# Side-chain changes in a helical minibinder against a clostridial DUF3848 protein

The starting design was a 66-residue minibinder with two helices, modelled against a DUF3848 domain-containing protein from Clostridia. All structures and shifts in binding described here came from computation, and none was checked by experiment.

Target sequence: MEETIRKELYEKLENELASYKKELESLTAKEIIDKSYETVIKEEVIYLFYPESKEFDLDELKSLKNEKNSLDTLYQGWMDCDMNICELVEDSARDTVEDLARDFKEKQVKKKDKER

Starting design: SLSPEEKAELRRFLERLIEFAEELIDFARRKIEENAGDPKEVKKYELALPAFKFFKEISKAQLEAV

Computed backbone of the complex, before any changes:
Amino acid sequence: MEETIRKELYEKLENELASYKKELESLTAKEIIDKSYETVIKEEVIYLFYPESKEFDLDELKSLKNEKNSLDTLYQGWMDCDMNICELVEDSARDTVEDLARDFKEKQVKKKDKER
Amino acid sequence: SLSPEEKAELRRFLERLIEFAEELIDFARRKIEENAGDPKEVKKYELALPAFKFFKEISKAQLEAV
């Protein structure tokens, strides 16, 4: 019983990932690139649910299996966490842009770079 | 700023993005070959290829900045 639920959940997730990736093939290059973070996260998250994994108890797996799209539910949960990869990428980009703007202002004129 | 642990996670993620960009480049090249008899379809992927290559280069630049 438990082995069956674990195997069925993993197969469901694999099928959802395959369907998702098939849909990507019909999109424009820009749309595919815009979905790159989601794609990478979805590829990575299903490994927590290998049938051999003991990360989650049976009740948790049953609840996830009952979702309409279990993979989307997992992805949304990842995006809702306090410190996800997308937030780290945004922080890094913000720091980079701020450094470039500071360098540009220093070349233009004397500017007050301290607002604090 | 980012902790060493957060930087490590960001580096691993950016490495995965570069791999995905390489897969997209390979995908576009295969589509060009598979659709050699359809000029409209070939042009679609010939235009996509530089976009995917640029995406790879941006991802590499982000990795260097971490």

The binder's first helix made most of the contacts. Its Glu6 and Leu10 lay near target Leu88, while its Phe13, Leu17, Phe20, Leu24 and Phe27 followed a largely hydrophobic strip from target Ile85 and Tyr37 to Ile32 and Glu25. Binder Arg12 and Arg16 reached acidic residues alongside. From the second helix, Phe52 and Phe55 covered target Ile33.

## The central strip and its flanks

Step 1 made E9A+L17P. Binder Glu9 had grazed target Ile85 and Leu88, and Leu17 had rested on target Ser36 and Tyr37. Predicted binding was reduced, and no reliable complex emerged. Proline lacks the backbone NH that a helix needs, so it may have distorted the main binding helix.

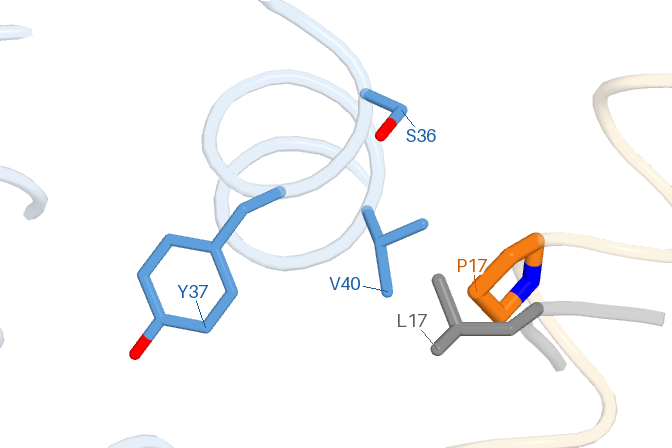
L17P is shown beside target Ser36, Tyr37 and Val40, with the old side chain gray, the new one orange and target residues blue. Throughout, dashed lines are the polar contacts of just the one model drawn; only those that persist from model to model count as bonds in the text.

In step 2, L10M+F55A replaced the binder's contacts with target Leu88 and Val89 and with target Ile33 and Ser36, respectively. The variant was a far poorer predicted binder, with no dependable placement. Methionine is a mild substitute for leucine, making the loss of the Phe55 ring the likelier cause.

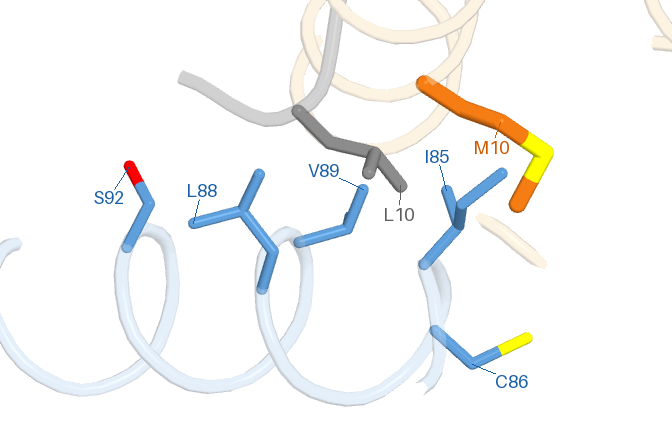
L10M is shown with target Ile85, Cys86, Leu88, Val89 and Ser92.

L10K+R16L, in step 3, changed binder Leu10 again, together with Arg16, which had lain across target Val40 and formed salt bridges to Glu43 and Glu44. Predicted affinity fell sharply and the binding mode became uncertain. Adding charge at a hydrophobic site and removing it from an acidic one could both have been costly.

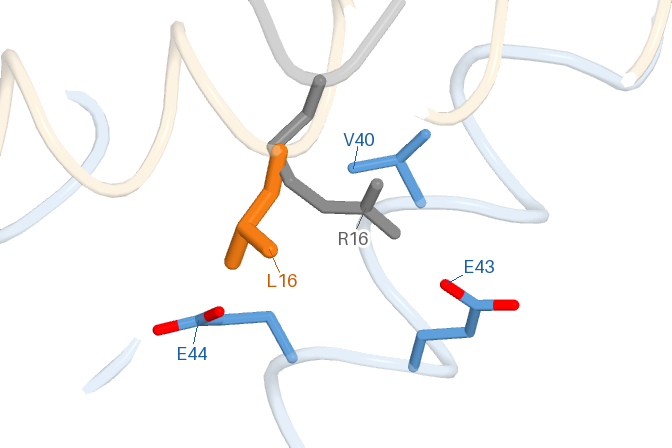
R16L is shown with target Val40, Glu43 and Glu44.

## The binder's N-terminal end and the acidic edge

Step 4 tried E5K+E6Q. Binder Glu5 had no lasting contact, while Glu6 touched target Leu88. The modelled interface improved, and this became the parent sequence. Neither new residue held a steady contact. Binder Leu10 gained target Ile85 and lost Val89, and binder Phe13 lost target Ile41. These shifts did not explain the gain, but shedding negative charge may have suited the acidic target.

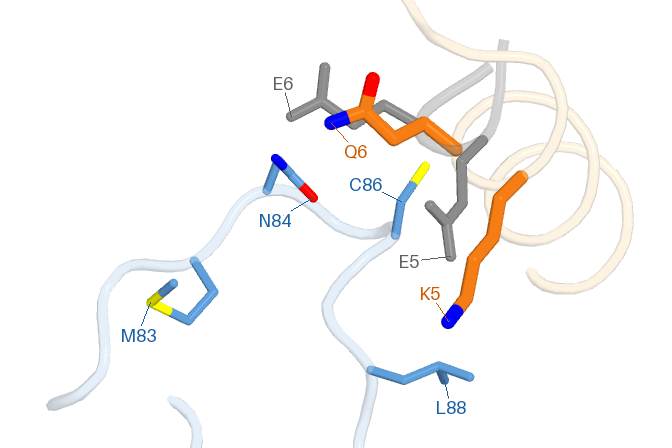
E6Q and E5K are shown with target Met83, Asn84, Cys86 and Leu88.

Step 5 introduced K7I+R12I, where binder Lys7 had been clear of the target and Arg12 had paired with target Glu44. The combination was predicted to be deleterious. Neither isoleucine engaged the target, so the missing salt bridge was a plausible cause.

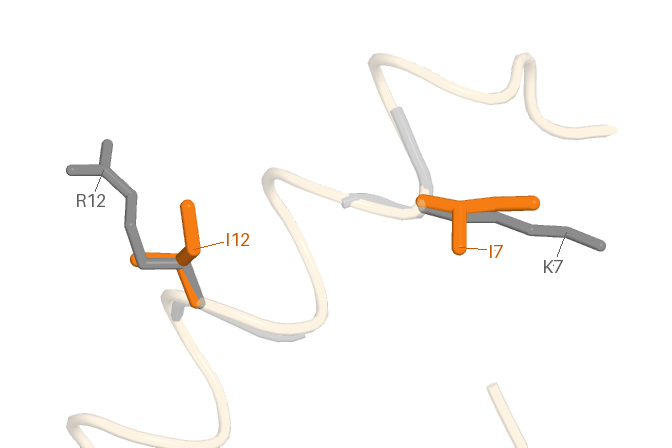
R12I and K7I are shown with the old binder overlaid on the new pose and no target residue near enough to draw.

With R12H+F13L, step 6 revisited that bridge and altered the binder ring lying on target Tyr37, Val40 and Ile85. The modelled interface deteriorated. His12 touched and hydrogen-bonded to target Glu44, and Leu13 kept the ring's partners. Binder positions 10 and 13 both reached target Val89, while binder Leu17 lost target Tyr37. A mostly neutral histidine and a smaller hydrophobe may have made weaker versions of the original interactions.

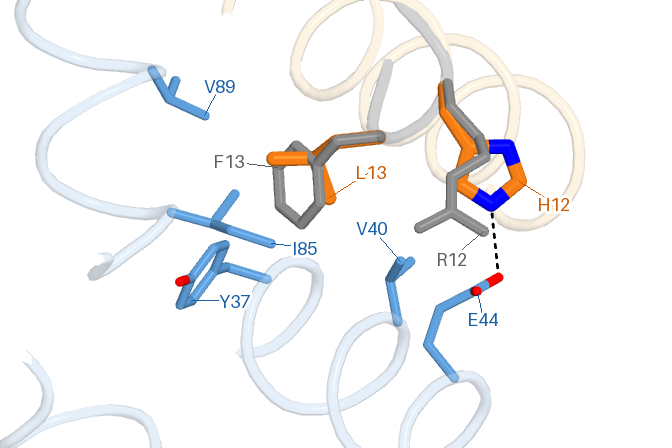
F13L and R12H are shown with target Tyr37, Val40, Glu44, Ile85 and Val89, the old binder overlaid on the new pose.

## The surface around target Ile32 and Ile33

Step 7 combined R12K, at the bridge to target Glu44, with F55L, over target Ile33 and Ser36. Predicted binding was greatly reduced, leaving no trustworthy pose. Although charge and hydrophobicity were conserved, arginine's reach or phenylalanine's broad face may have been needed.

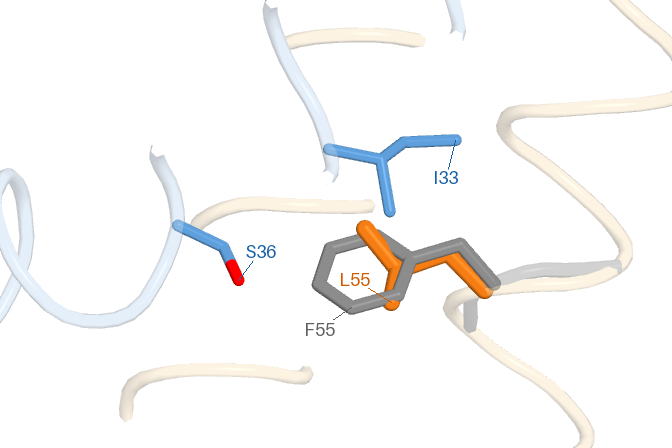
F55L is shown with target Ile33 and Ser36, the variant overlaid on the earlier design's pose.

In step 8, L24F+F55V enlarged the binder residue touching target Ile32 and shrank the one over target Ile33 and Ser36. Predicted affinity fell steeply, and the binder could not be placed reliably. Alanine, leucine and valine at position 55 had all accompanied large losses, which implicated the missing ring, though it was never removed alone.

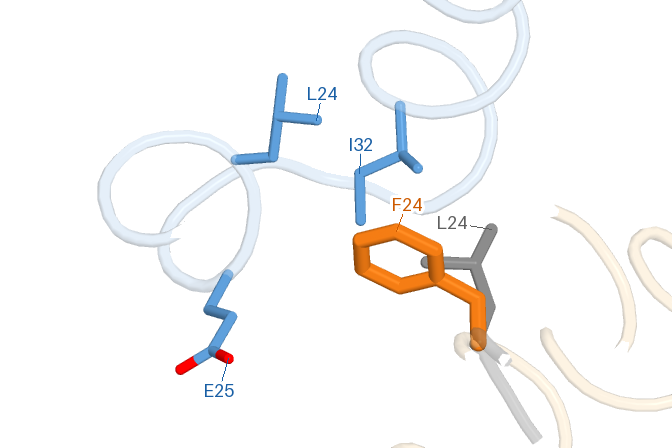
L24F is shown with target Leu24, Glu25 and Ile32.

## The hydrophobic face of the first helix

F13N+F20M, in step 9, removed two binder rings: Phe13 from target Tyr37, Val40 and Ile85, and Phe20 from target Ile32, Ser36 and Thr39. This was predicted to be strongly deleterious, and no convincing complex formed. Polar asparagine probably suited the hydrophobic patch poorly, and flexible methionine may not have replaced a flat ring.

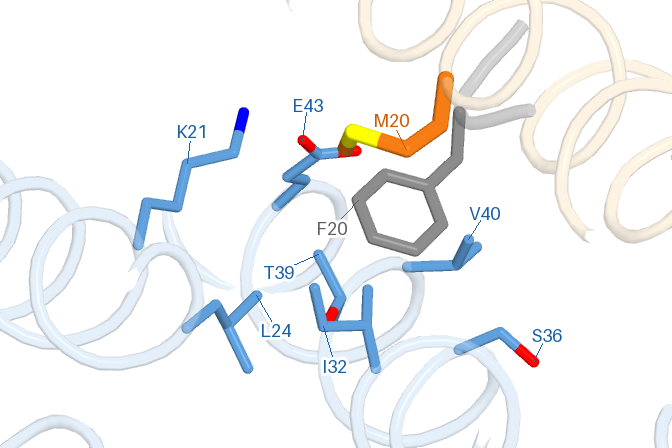
F20M is shown with target Lys21, Leu24, Ile32, Ser36, Thr39, Val40 and Glu43, the variant overlaid on the earlier design's pose.

Step 10 made F13L+F27W, changing binder Phe13 on that same patch and Phe27 against target Glu25. The result was a poorer predicted binder. Trp27 added target Ile32, but Leu13 kept only target Tyr37 and Ile85. As in step 6, leucine seemed to fill the site less well than phenylalanine.

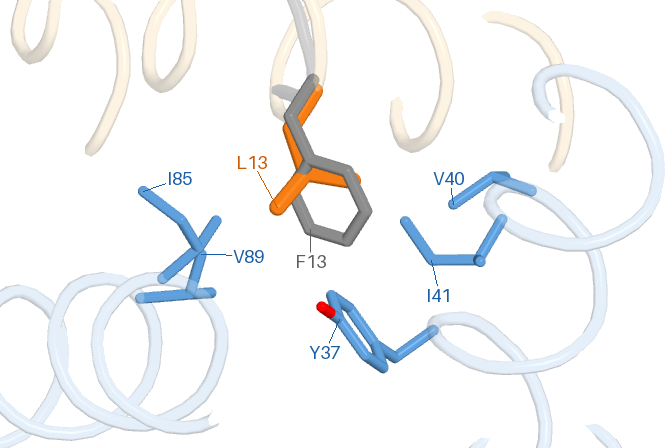
F13L is shown with target Tyr37, Val40, Ile41, Ile85 and Val89, the old binder overlaid on the new pose.

Step 11 tested L10V+F27W. In the parent sequence, Leu10 touched target Ile85 and Phe27 touched target Glu25. Predicted affinity rose, and both changes were carried forward. Val10 met target Leu88 and Val89, Trp27 again added target Ile32, and binder Phe13 gained target Val89. The shorter valine may have let the helix settle more snugly, but its contribution could not be separated from the tryptophan's.

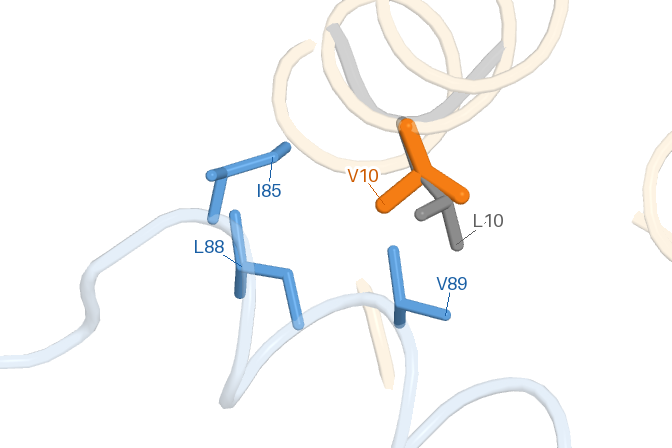
L10V is shown with target Ile85, Leu88 and Val89, the old binder overlaid on the new pose.

## The rim at target Ala29 and the neighbouring strip

In step 12, A48N+A51G replaced two alanines of the binder's second helix. Both had brushed target Ala29, and Ala51 also Ile33. Predicted binding was reduced. Asn48 sat more firmly against target Ala29, while Gly51 only skimmed target Ile33. Both residues favor helices less than alanine does, which may have outweighed the closer contact.

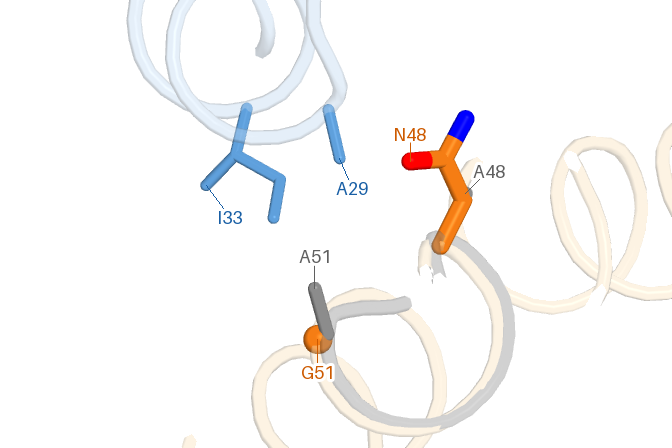
A48N and A51G are shown with target Ala29 and Ile33.

Step 13 brought L17K+A48L. Binder Leu17 by then covered target Ser36, Tyr37 and Val40, whereas Ala48 lay lightly on target Ala29. The modelled interface deteriorated severely, with no well-defined pose. Burying a lysine in the middle of the strip was the likelier problem.

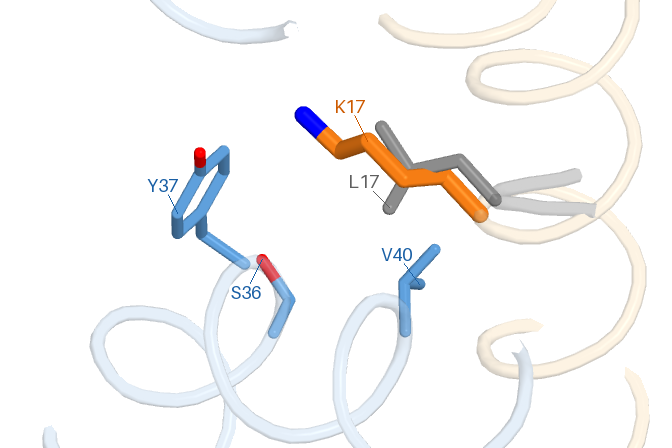
L17K is shown with target Ser36, Tyr37 and Val40.

F13D+F52Y followed in step 14. Binder Phe13 had contacted target Tyr37, Val40, Ile85 and Val89, and Phe52 had contacted target Ala29, Ile32 and Ile33. The variant was a much poorer predicted binder and lacked a credible position. Aspartate put negative charge into a hydrophobic patch near target Glu44, probably masking any effect of the tyrosine hydroxyl.

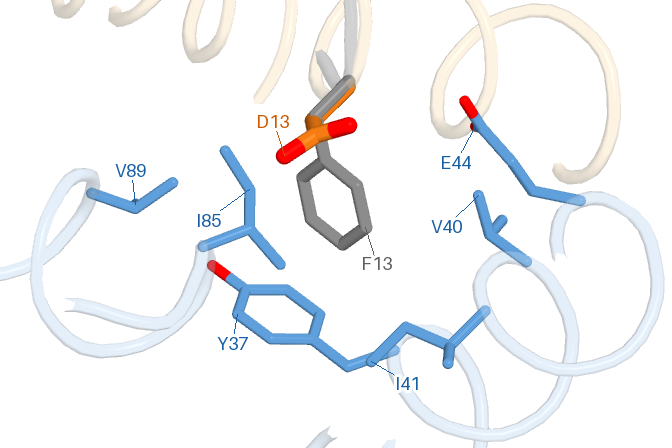
F13D is shown with target Tyr37, Val40, Ile41, Glu44, Ile85 and Val89, the variant overlaid on the earlier design's pose.

Step 15 applied L17W+F20T to the two binder residues flanking target Ser36, with Leu17 also on target Tyr37 and Val40 and Phe20 on target Ile32 and Thr39. Predicted affinity dropped heavily, and the docking was unresolved. Tryptophan may have crowded one site while threonine left the other underfilled.

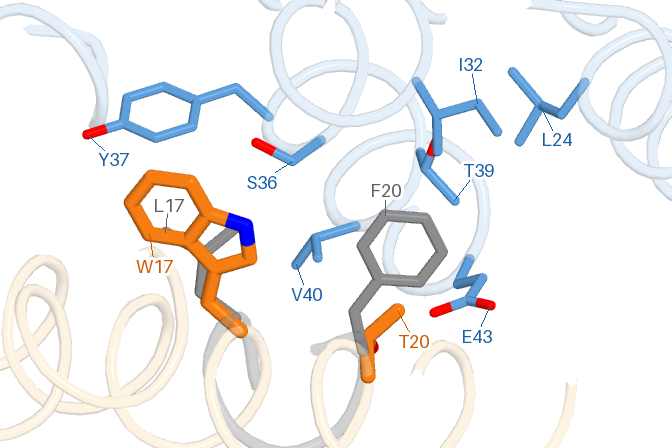
L17W and F20T are shown with target Leu24, Ile32, Ser36, Tyr37, Thr39, Val40 and Glu43, the variant overlaid on the earlier design's pose.

In step 16, L24W+A51Q changed binder Leu24, against target Ile32, and Ala51, loosely against target Ala29 and Ile33. The pair was predicted to be beneficial and was kept. Trp24 spread over target Leu24, Glu25 and Ile32, and Gln51 leaned on target Ala29, although binder Trp27 gave up target Ile32. Broader coverage of this edge probably helped. The room for a large ring here also pointed to F55V as the cause of the loss in step 8.

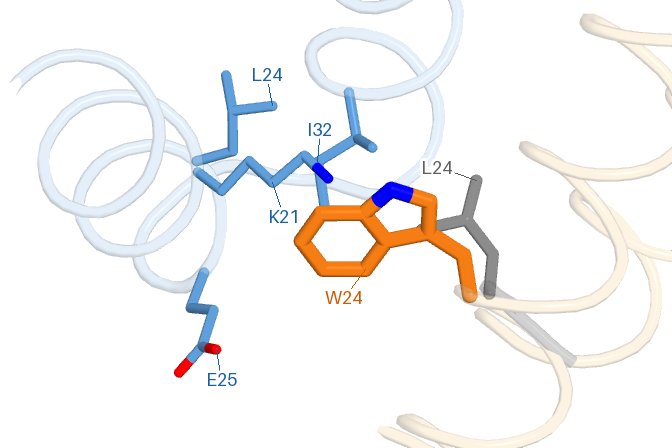
L24W is shown with target Lys21, Leu24, Glu25 and Ile32.

## The whole interface

The best design carried E5K+E6Q+L10V+L24W+F27W+A51Q. It was a far better predicted binder than the starting design, and its interface was modelled with confidence.

Final design: SLSPKQKAEVRRFLERLIEFAEEWIDWARRKIEENAGDPKEVKKYELALPQFKFFKEISKAQLEAV

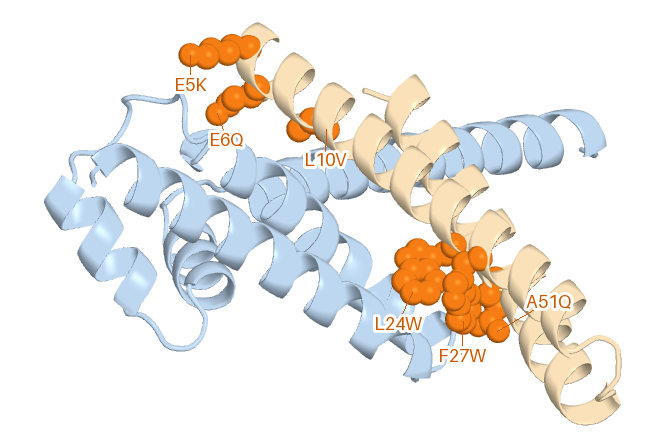
The final complex is shown with the target pale blue, the binder pale orange and side chains differing from the start as orange spheres.

Because changes always came in pairs, preferences at single positions remained inferences. The predictions favored a hydrophobic core on the binder: Phe13 over target Tyr37, Val40, Ile41, Ile85 and Val89, Leu17 and Phe20 around target Ser36, and Phe52 and Phe55 over target Ile33. Beside it, they favored Arg12 and Arg16 facing target Glu43 and Glu44, although Arg12's bridge was not evident in the final model.

The predicted gains came at the margins of the binder's surface, with less negative charge at positions 5 and 6, a compact hydrophobe at 10, tryptophans at 24 and 27 near target Glu25, and glutamine at 51 against target Ala29. The predictions argued against shrinking the core rings, placing polar or charged groups in the hydrophobic strip, adding bulk at binder position 17, and putting proline or glycine within the helices.